Researcher: The target is a PepSY domain-containing protein from Gammaproteobacteria: MVNKSILLSFLIFTGSFLWAAENKAACENISKAQAVSIAQSAIKGKALSASRSKRGDTVVYRVKVLLENGRVRTILVDGCKGQVIKVD

The starting antibody Fv, numbered sequentially along each chain, is: VH: EVQLQQSGPELVKPGASVKISCKASGYPFTFNTANWVKQSHGKSLEWIGDISSFTGYTSYNQKFKARATLTVDKSSSTAYMELRSLTSEDSAVYYCVKAIFLKDSFVQVYVWGTGTTVTVSS VL: DIVMTQSPASLAVSLGQRATISCRASKSLLEYDVNWLHWYQQKPGQPPKLLIYLVSNRFSGVPVRFSGSGSGTDFTLNIHPVEEEDVATYYCQHTNYNRLTFGSGTKLEIK

A model of the two together, with the target as the first chain:
Amino acid sequence: MVNKSILLSFLIFTGSFLWAAENKAACENISKAQAVSIAQSAIKGKALSASRSKRGDTVVYRVKVLLENGRVRTILVDGCKGQVIKVD
Amino acid sequence: EVQLQQSGPELVKPGASVKISCKASGYPFTFNTANWVKQSHGKSLEWIGDISSFTGYTSYNQKFKARATLTVDKSSSTAYMELRSLTSEDSAVYYCVKAIFLKDSFVQVYVWGTGTTVTVSS
Amino acid sequence: DIVMTQSPASLAVSLGQRATISCRASKSLLEYDVNWLHWYQQKPGQPPKLLIYLVSNRFSGVPVRFSGSGSGTDFTLNIHPVEEEDVATYYCQHTNYNRLTFGSGTKLEIK
Repeated sequence: MVNKSILLSFLIFTGSFLWAAENKAACENISKAQAVSIAQSAIKGKALSASRSKRGDTVVYRVKVLLENGRVRTILVDGCKGQVIKVD
Repeated sequence: EVQLQQSGPELVKPGASVKISCKASGYPFTFNTANWVKQSHGKSLEWIGDISSFTGYTSYNQKFKARATLTVDKSSSTAYMELRSLTSEDSAVYYCVKAIFLKDSFVQVYVWGTGTTVTVSS
Repeated sequence: DIVMTQSPASLAVSLGQRATISCRASKSLLEYDVNWLHWYQQKPGQPPKLLIYLVSNRFSGVPVRFSGSGSGTDFTLNIHPVEEEDVATYYCQHTNYNRLTFGSGTKLEIK
């Protein structure tokens, strides 16, 4: 029973490598943190919130950013492509 | 000014493959999508597919899915399209089209590359 | 998929007159409170060049004689007054659902 954790960790590592190599064509939606980073690269400001909504089989992130002038803008980021769609 | 410089013209035989490059300059961008478009004899424009330079996620027009492969090299800001099993109907000009974000209007629009003429002849 | 229908296929207009080009989408192009419809000009041997983005906004360097209008499924490009240099093919294009779909094009000629 002592080495149970070691065996489990080894199997997880090997499985993860094979999975990563085989799934590039499928949409693996970006993380909320990645969406925030992308939004801040488009418009300078402090992230206030990020939420996700459905877009067919994918998601769109809505990231609220506080600008230096005190305005809040919402940046829409495509969850599959990691691309800014627009700023509301 | 953003420029999308494509590789030069290709003359190939039926059944061969071609790999076209599209290098962006004047615009250091890592979060955009490269699209590929076919234009036959200055007429219809057909979307082949796109690839995200950030995620590597690809989408294909079903017509091309079996024969086209889109890739990107982020370090060189270069997108690639490979088209396999060429026939005379693949003779066309192929364009790369990249999204850019207009900060003045807060929307994305598309900039077109210089085009690559592919001629398939026996 | 959204089908884009342009009319007319070709158009001959006298210098100084108005050219009107129509684009119709099989499904509304309104997404996120924006109509994702653009217009391009292409001259022989050149790539298409952006004229109008988001229905009515002229791209940088585009003369004021080019204007766009419409919403939902019906859109129009107007060129007035038509000049010699406007001889080209014009395409409408949408970007809804992460696809680039184009109209069939309208060839403008001088009468």

Modeller: All structures and effects on binding here are computed estimates, not measurements.

Researcher: Heavy V107, in CDR-H3, has no lasting contact with the target. Say we introduce heavy V107Y. Gain, loss, or no real change in binding?

Modeller: No real change is predicted, so the starting design remains the current lead. The tyrosine reaches target K86, but light N98 loses its hydrogen bond to target D78. The two effects may cancel.

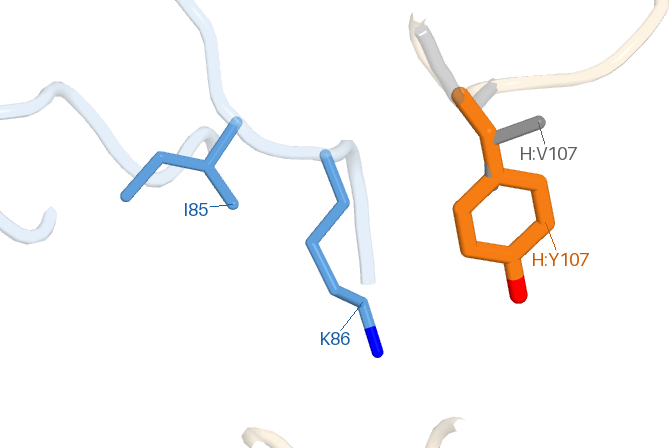
Heavy V107Y near target I85 and K86, with the old side chain gray, the new one orange and target residues blue. Only one of the repeated predictions is pictured each time, with dashes for its possible hydrogen bonds; only those that persist from model to model count as bonds in the text.

Researcher: Heavy S52, in CDR-H2, rests against target K81 and hydrogen-bonds to its backbone. Would heavy S52Q disrupt binding?

Modeller: Yes, predicted binding is severely disrupted. The mutant has no reliable placement on the target, so its contacts are unknown. Serine probably suits a close approach to the backbone that leaves no room for the longer glutamine.

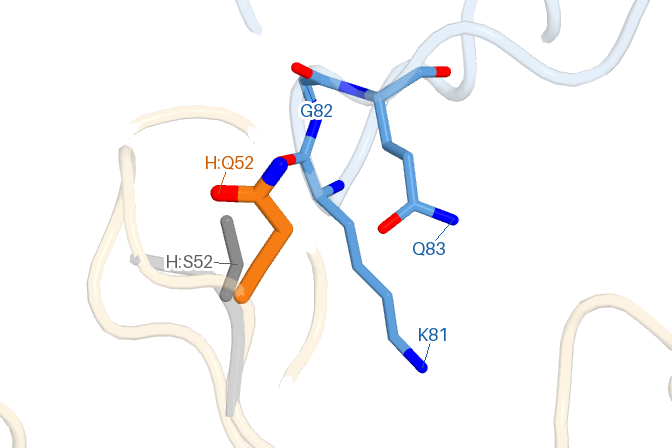
Heavy S52Q, overlaid on the earlier pose, with target K81, G82 and Q83.

Researcher: Heavy D50, in the same loop, forms a salt bridge with target K81. Should heavy D50Y go into affinity maturation?

Modeller: No; it is expected to undermine binding. No dependable pose emerges, but tyrosine is bulky and neutral, so losing the negative charge opposite the lysine is a likely cause.

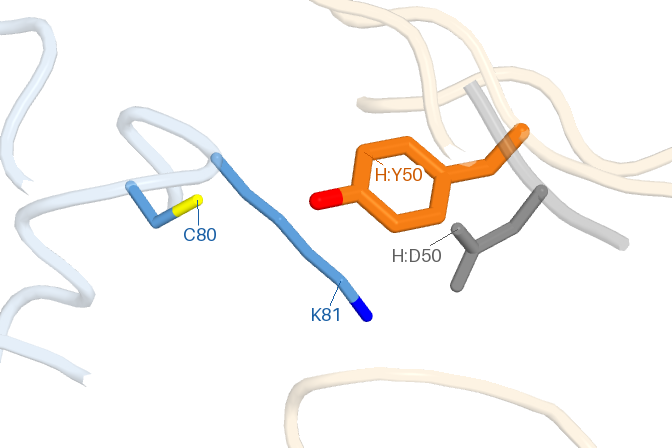
Heavy D50Y with target C80 and K81.

Researcher: Heavy D50N swaps that partner of target K81 for an amide of similar size. Is this mutant a worse binder than the current lead?

Modeller: Yes, it is predicted to bind far worse, and its position is uncertain. Asparagine keeps roughly the shape of aspartate without the charge. Both replacements here therefore suggest that the salt bridge matters.

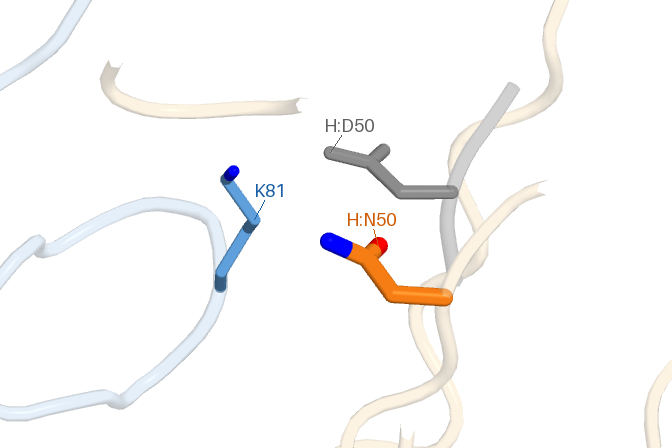
Heavy D50N with target K81.

Researcher: Light N98, in CDR-L3, hydrogen-bonds to target D78 and, like heavy S52, touches target K81. Does pairing light N98H with heavy S52Q reduce the hold on the target?

Modeller: Yes, the modelled hold is greatly reduced, with no trustworthy pose. Heavy S52Q does similar damage alone and could account for this, so the histidine's own effect is unknown.

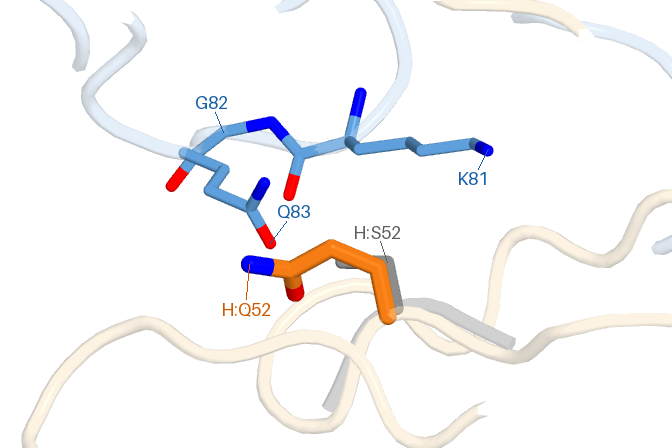
Heavy S52Q from the double mutant, overlaid on the earlier pose, with target K81, G82 and Q83.

Researcher: Heavy Y57, in CDR-H2, lies across target A25, A26, C27, C80 and K81. Heavy F106, in CDR-H3, contacts target I43, R73 and V87, and its backbone hydrogen-bonds to that valine's backbone. With heavy Y57R and F106M together, is there a gain, a loss, or no real change?

Modeller: A large predicted loss, and the new contacts cannot be read reliably. Both aromatic rings go, and arginine brings positive charge near target K81. Either replacement could be responsible.

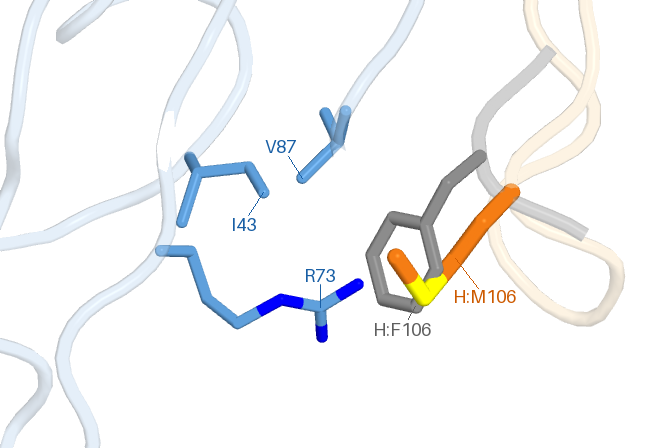
Heavy F106M, overlaid on the earlier pose, with target I43, R73 and V87.

Researcher: Heavy F54, in CDR-H2, nestles against target I30 and the helix residues Q34 and I38. Would heavy F54G disrupt binding?

Modeller: Yes, computed binding falls sharply, leaving no convincing pose. Glycine has no side chain to cover the two isoleucines, and it may also loosen the loop.

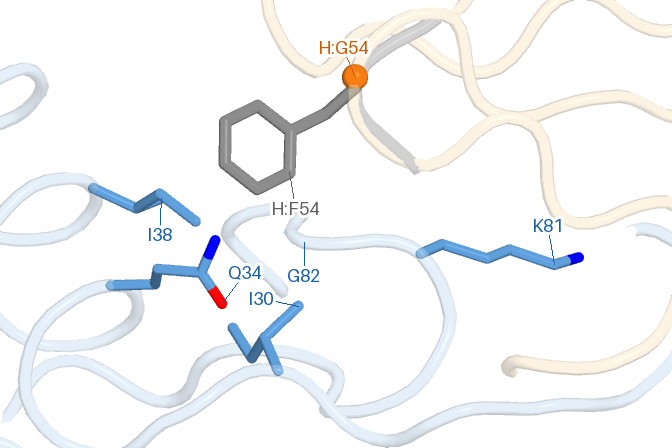
Heavy F54G, overlaid on the earlier pose, with target I30, Q34 and I38.

Researcher: Heavy F54N puts an amide where the ring meets target I30, Q34 and I38. Should it go into affinity maturation?

Modeller: No; it is predicted to undermine binding badly, again without a settled pose. Asparagine is small and polar. Together with the glycine result, this suggests the patch needs a sizeable hydrophobic partner.

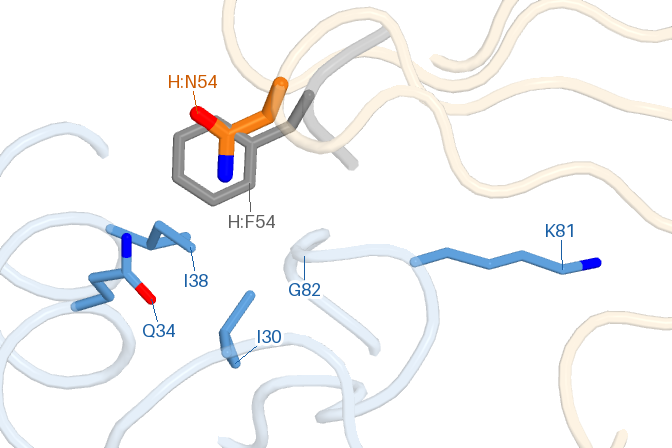
Heavy F54N with target I30, Q34 and I38.

Researcher: Heavy Y57D replaces the ring spanning target A25 to C27, C80 and K81. Does this mutant bind worse than the current lead?

Modeller: Yes, far worse in the prediction, with its placement unresolved. Although a lysine is nearby, a short carboxylate probably cannot substitute for the broad surface tyrosine lays over these target loops.

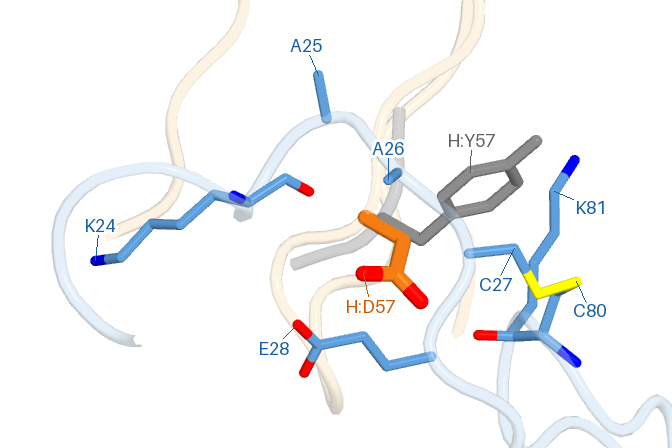
Heavy Y57D, overlaid on the earlier pose, with target K24 to E28, C80 and K81.

Researcher: Heavy S52 bonds to the backbone of target K81, while heavy F106 meets target I43, R73 and V87. Do heavy S52D and F106W together reduce the hold?

Modeller: Yes, the expected hold is much weaker, and no pose is credible. Aspartate lacks serine's hydrogen-bond donor, and tryptophan may crowd its site, but their effects cannot be separated.

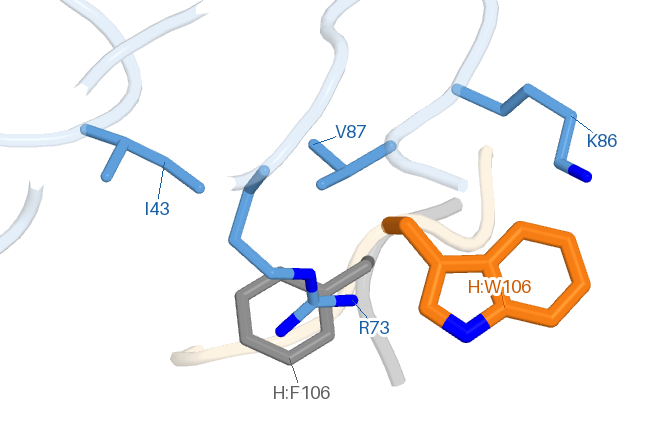
Heavy F106W, overlaid on the earlier pose, with target I43, R73, K86 and V87.

Researcher: Heavy F31, in CDR-H1, touches target I38 and S41. Light Y32, in CDR-L1, sits against target L76 and I85, hydrogen-bonds to target R55, and bonds through its backbone to target K86. Say we combine heavy F31Y and light Y32F. Gain, loss, or no real change?

Modeller: A predicted gain, and this mutant becomes the current lead. Heavy Y31 keeps the same neighbours. Light F32 gives up both hydrogen bonds and lies against target R55, L76 and I85. Elsewhere, heavy G56 and T58 gain hydrogen bonds to the backbone of target K24, and heavy T71 meets target E22. Phenylalanine may suit the largely hydrophobic strand surface, or the whole fit may shift favorably. Neither replacement can be credited alone.

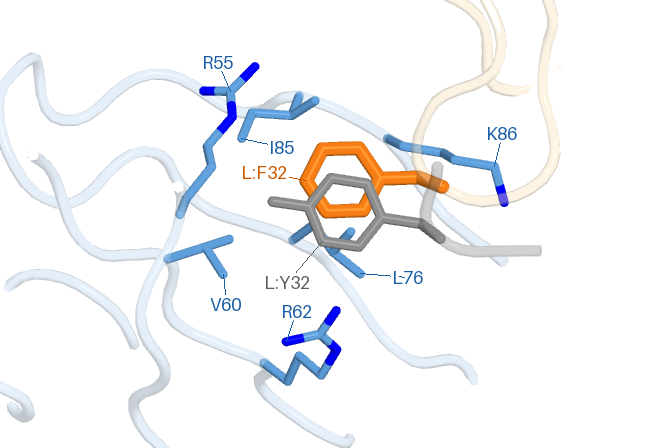
Light Y32F with target R55, V60, R62, L76, I85 and K86.

Researcher: In the current lead, light N98 rests against target K81. Would light N98S disrupt binding?

Modeller: No, predicted binding looks undisturbed, and the current lead stays as it is. The shorter serine only grazes target K81, and heavy T71 loses touch with target E22. Those contacts apparently contribute little here.

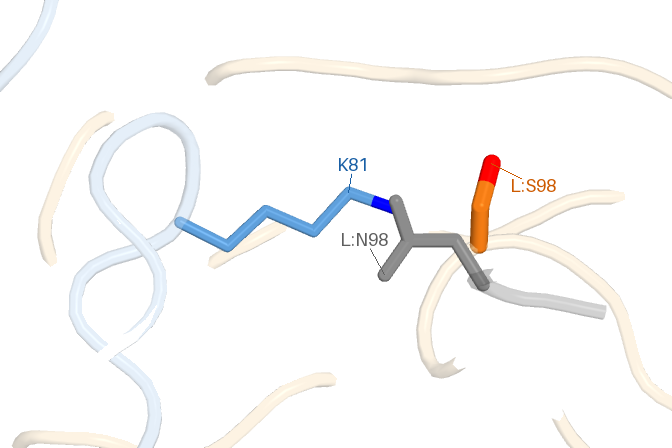
Light N98S beside target K81, with the old binder overlaid on the new pose.

Researcher: Light Y97, in CDR-L3, just brushes target R55. Should light Y97L go into affinity maturation?

Modeller: Yes; it is expected to boost binding and joins the current lead. Leucine contacts target R55, T58 and I85, and its backbone hydrogen-bonds to target K81. The smaller, branched side chain probably settles closer. That seems to outweigh the packing lost between light V34 and target K86, light N98 and target K81, and heavy T71 and target E22.

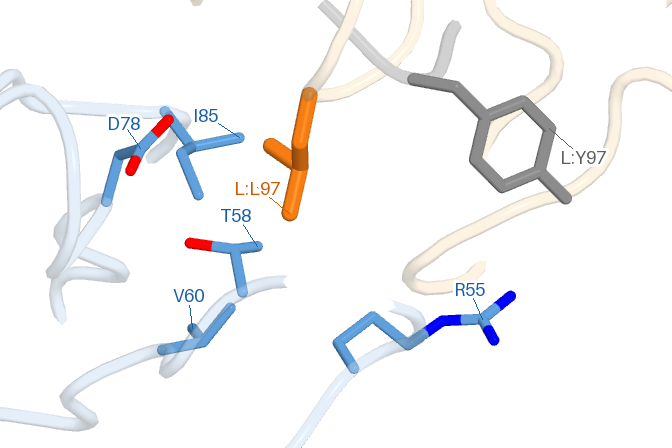
Light Y97L with target R55, T58, V60, D78 and I85.

Researcher: With light L97 in place, light N98 hardly reaches target K81. Is a light N98S mutant a worse binder than the current lead?

Modeller: No, it is predicted to bind better, and the replacement is kept. Serine now hydrogen-bonds to target K81. The same replacement is neutral beside light Y97, so the leucine probably positions the loop to bring the hydroxyl within reach.

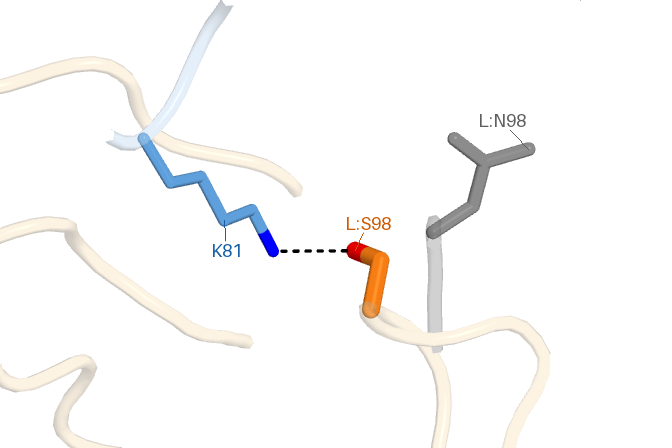
Light N98S and target K81, with the preceding binder superimposed on the new pose.

Researcher: Heavy T58, in CDR-H2, now only skims target K24. Heavy Q108, in CDR-H3, hydrogen-bonds to the backbone of target V84. Do heavy T58I and Q108P together reduce the hold?

Modeller: No, the modelled hold is about the same, and neither is carried forward. Isoleucine makes no consistent contact, while proline loses the hydrogen bond and lightly touches target Q83, V84 and I85. The contacts do not explain why that loss costs so little.

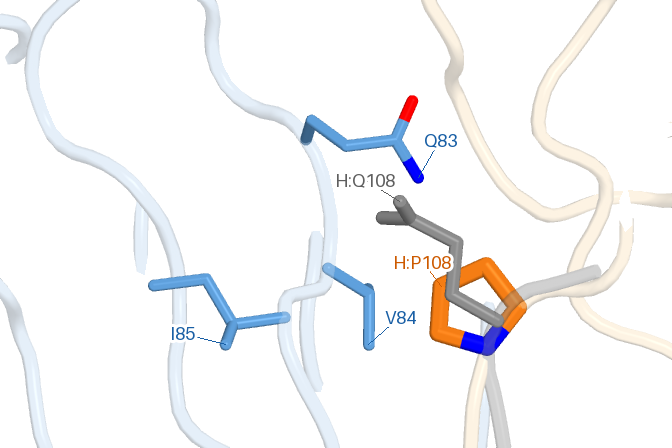
Heavy Q108P near target Q83, V84 and I85, with the old binder overlaid on the new pose.

Researcher: Which design is best overall?

Modeller: The one carrying heavy F31Y with light Y32F, Y97L and N98S. It is predicted to bind far better than the start, with moderate confidence in its interface. Its sequence is: VH: EVQLQQSGPELVKPGASVKISCKASGYPFTYNTANWVKQSHGKSLEWIGDISSFTGYTSYNQKFKARATLTVDKSSSTAYMELRSLTSEDSAVYYCVKAIFLKDSFVQVYVWGTGTTVTVSS VL: DIVMTQSPASLAVSLGQRATISCRASKSLLEFDVNWLHWYQQKPGQPPKLLIYLVSNRFSGVPVRFSGSGSGTDFTLNIHPVEEEDVATYYCQHTNLSRLTFGSGTKLEIK

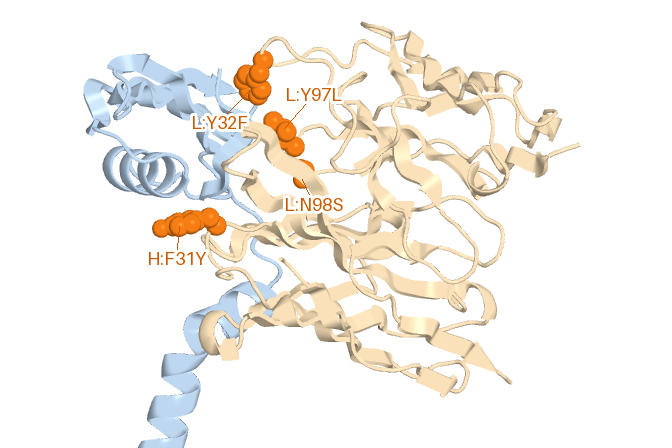
The final complex, with the target pale blue, the binder pale orange and side chains that differ from the start as orange spheres.

Researcher: What does this target want from a binder?

Modeller: The predictions favor surrounding target K81 with a negative charge at heavy 50, small hydroxyl side chains at heavy 52 and 55, and a broad aromatic ring at heavy 57. They also favor a large hydrophobic side chain at heavy 54, against target I30 and I38. Heavy F101 and F106 cover the area around target V87, and light E31 pairs with target R55, though no mutant isolates these three or heavy T55.

On the light chain, they favor nonpolar F32 and L97 against target I85, the former seen only alongside heavy Y31, and serine at light 98 once the leucine is present. They argue against neutralizing heavy D50, lengthening heavy S52, or trading the rings of heavy F54 and Y57 for small or polar residues.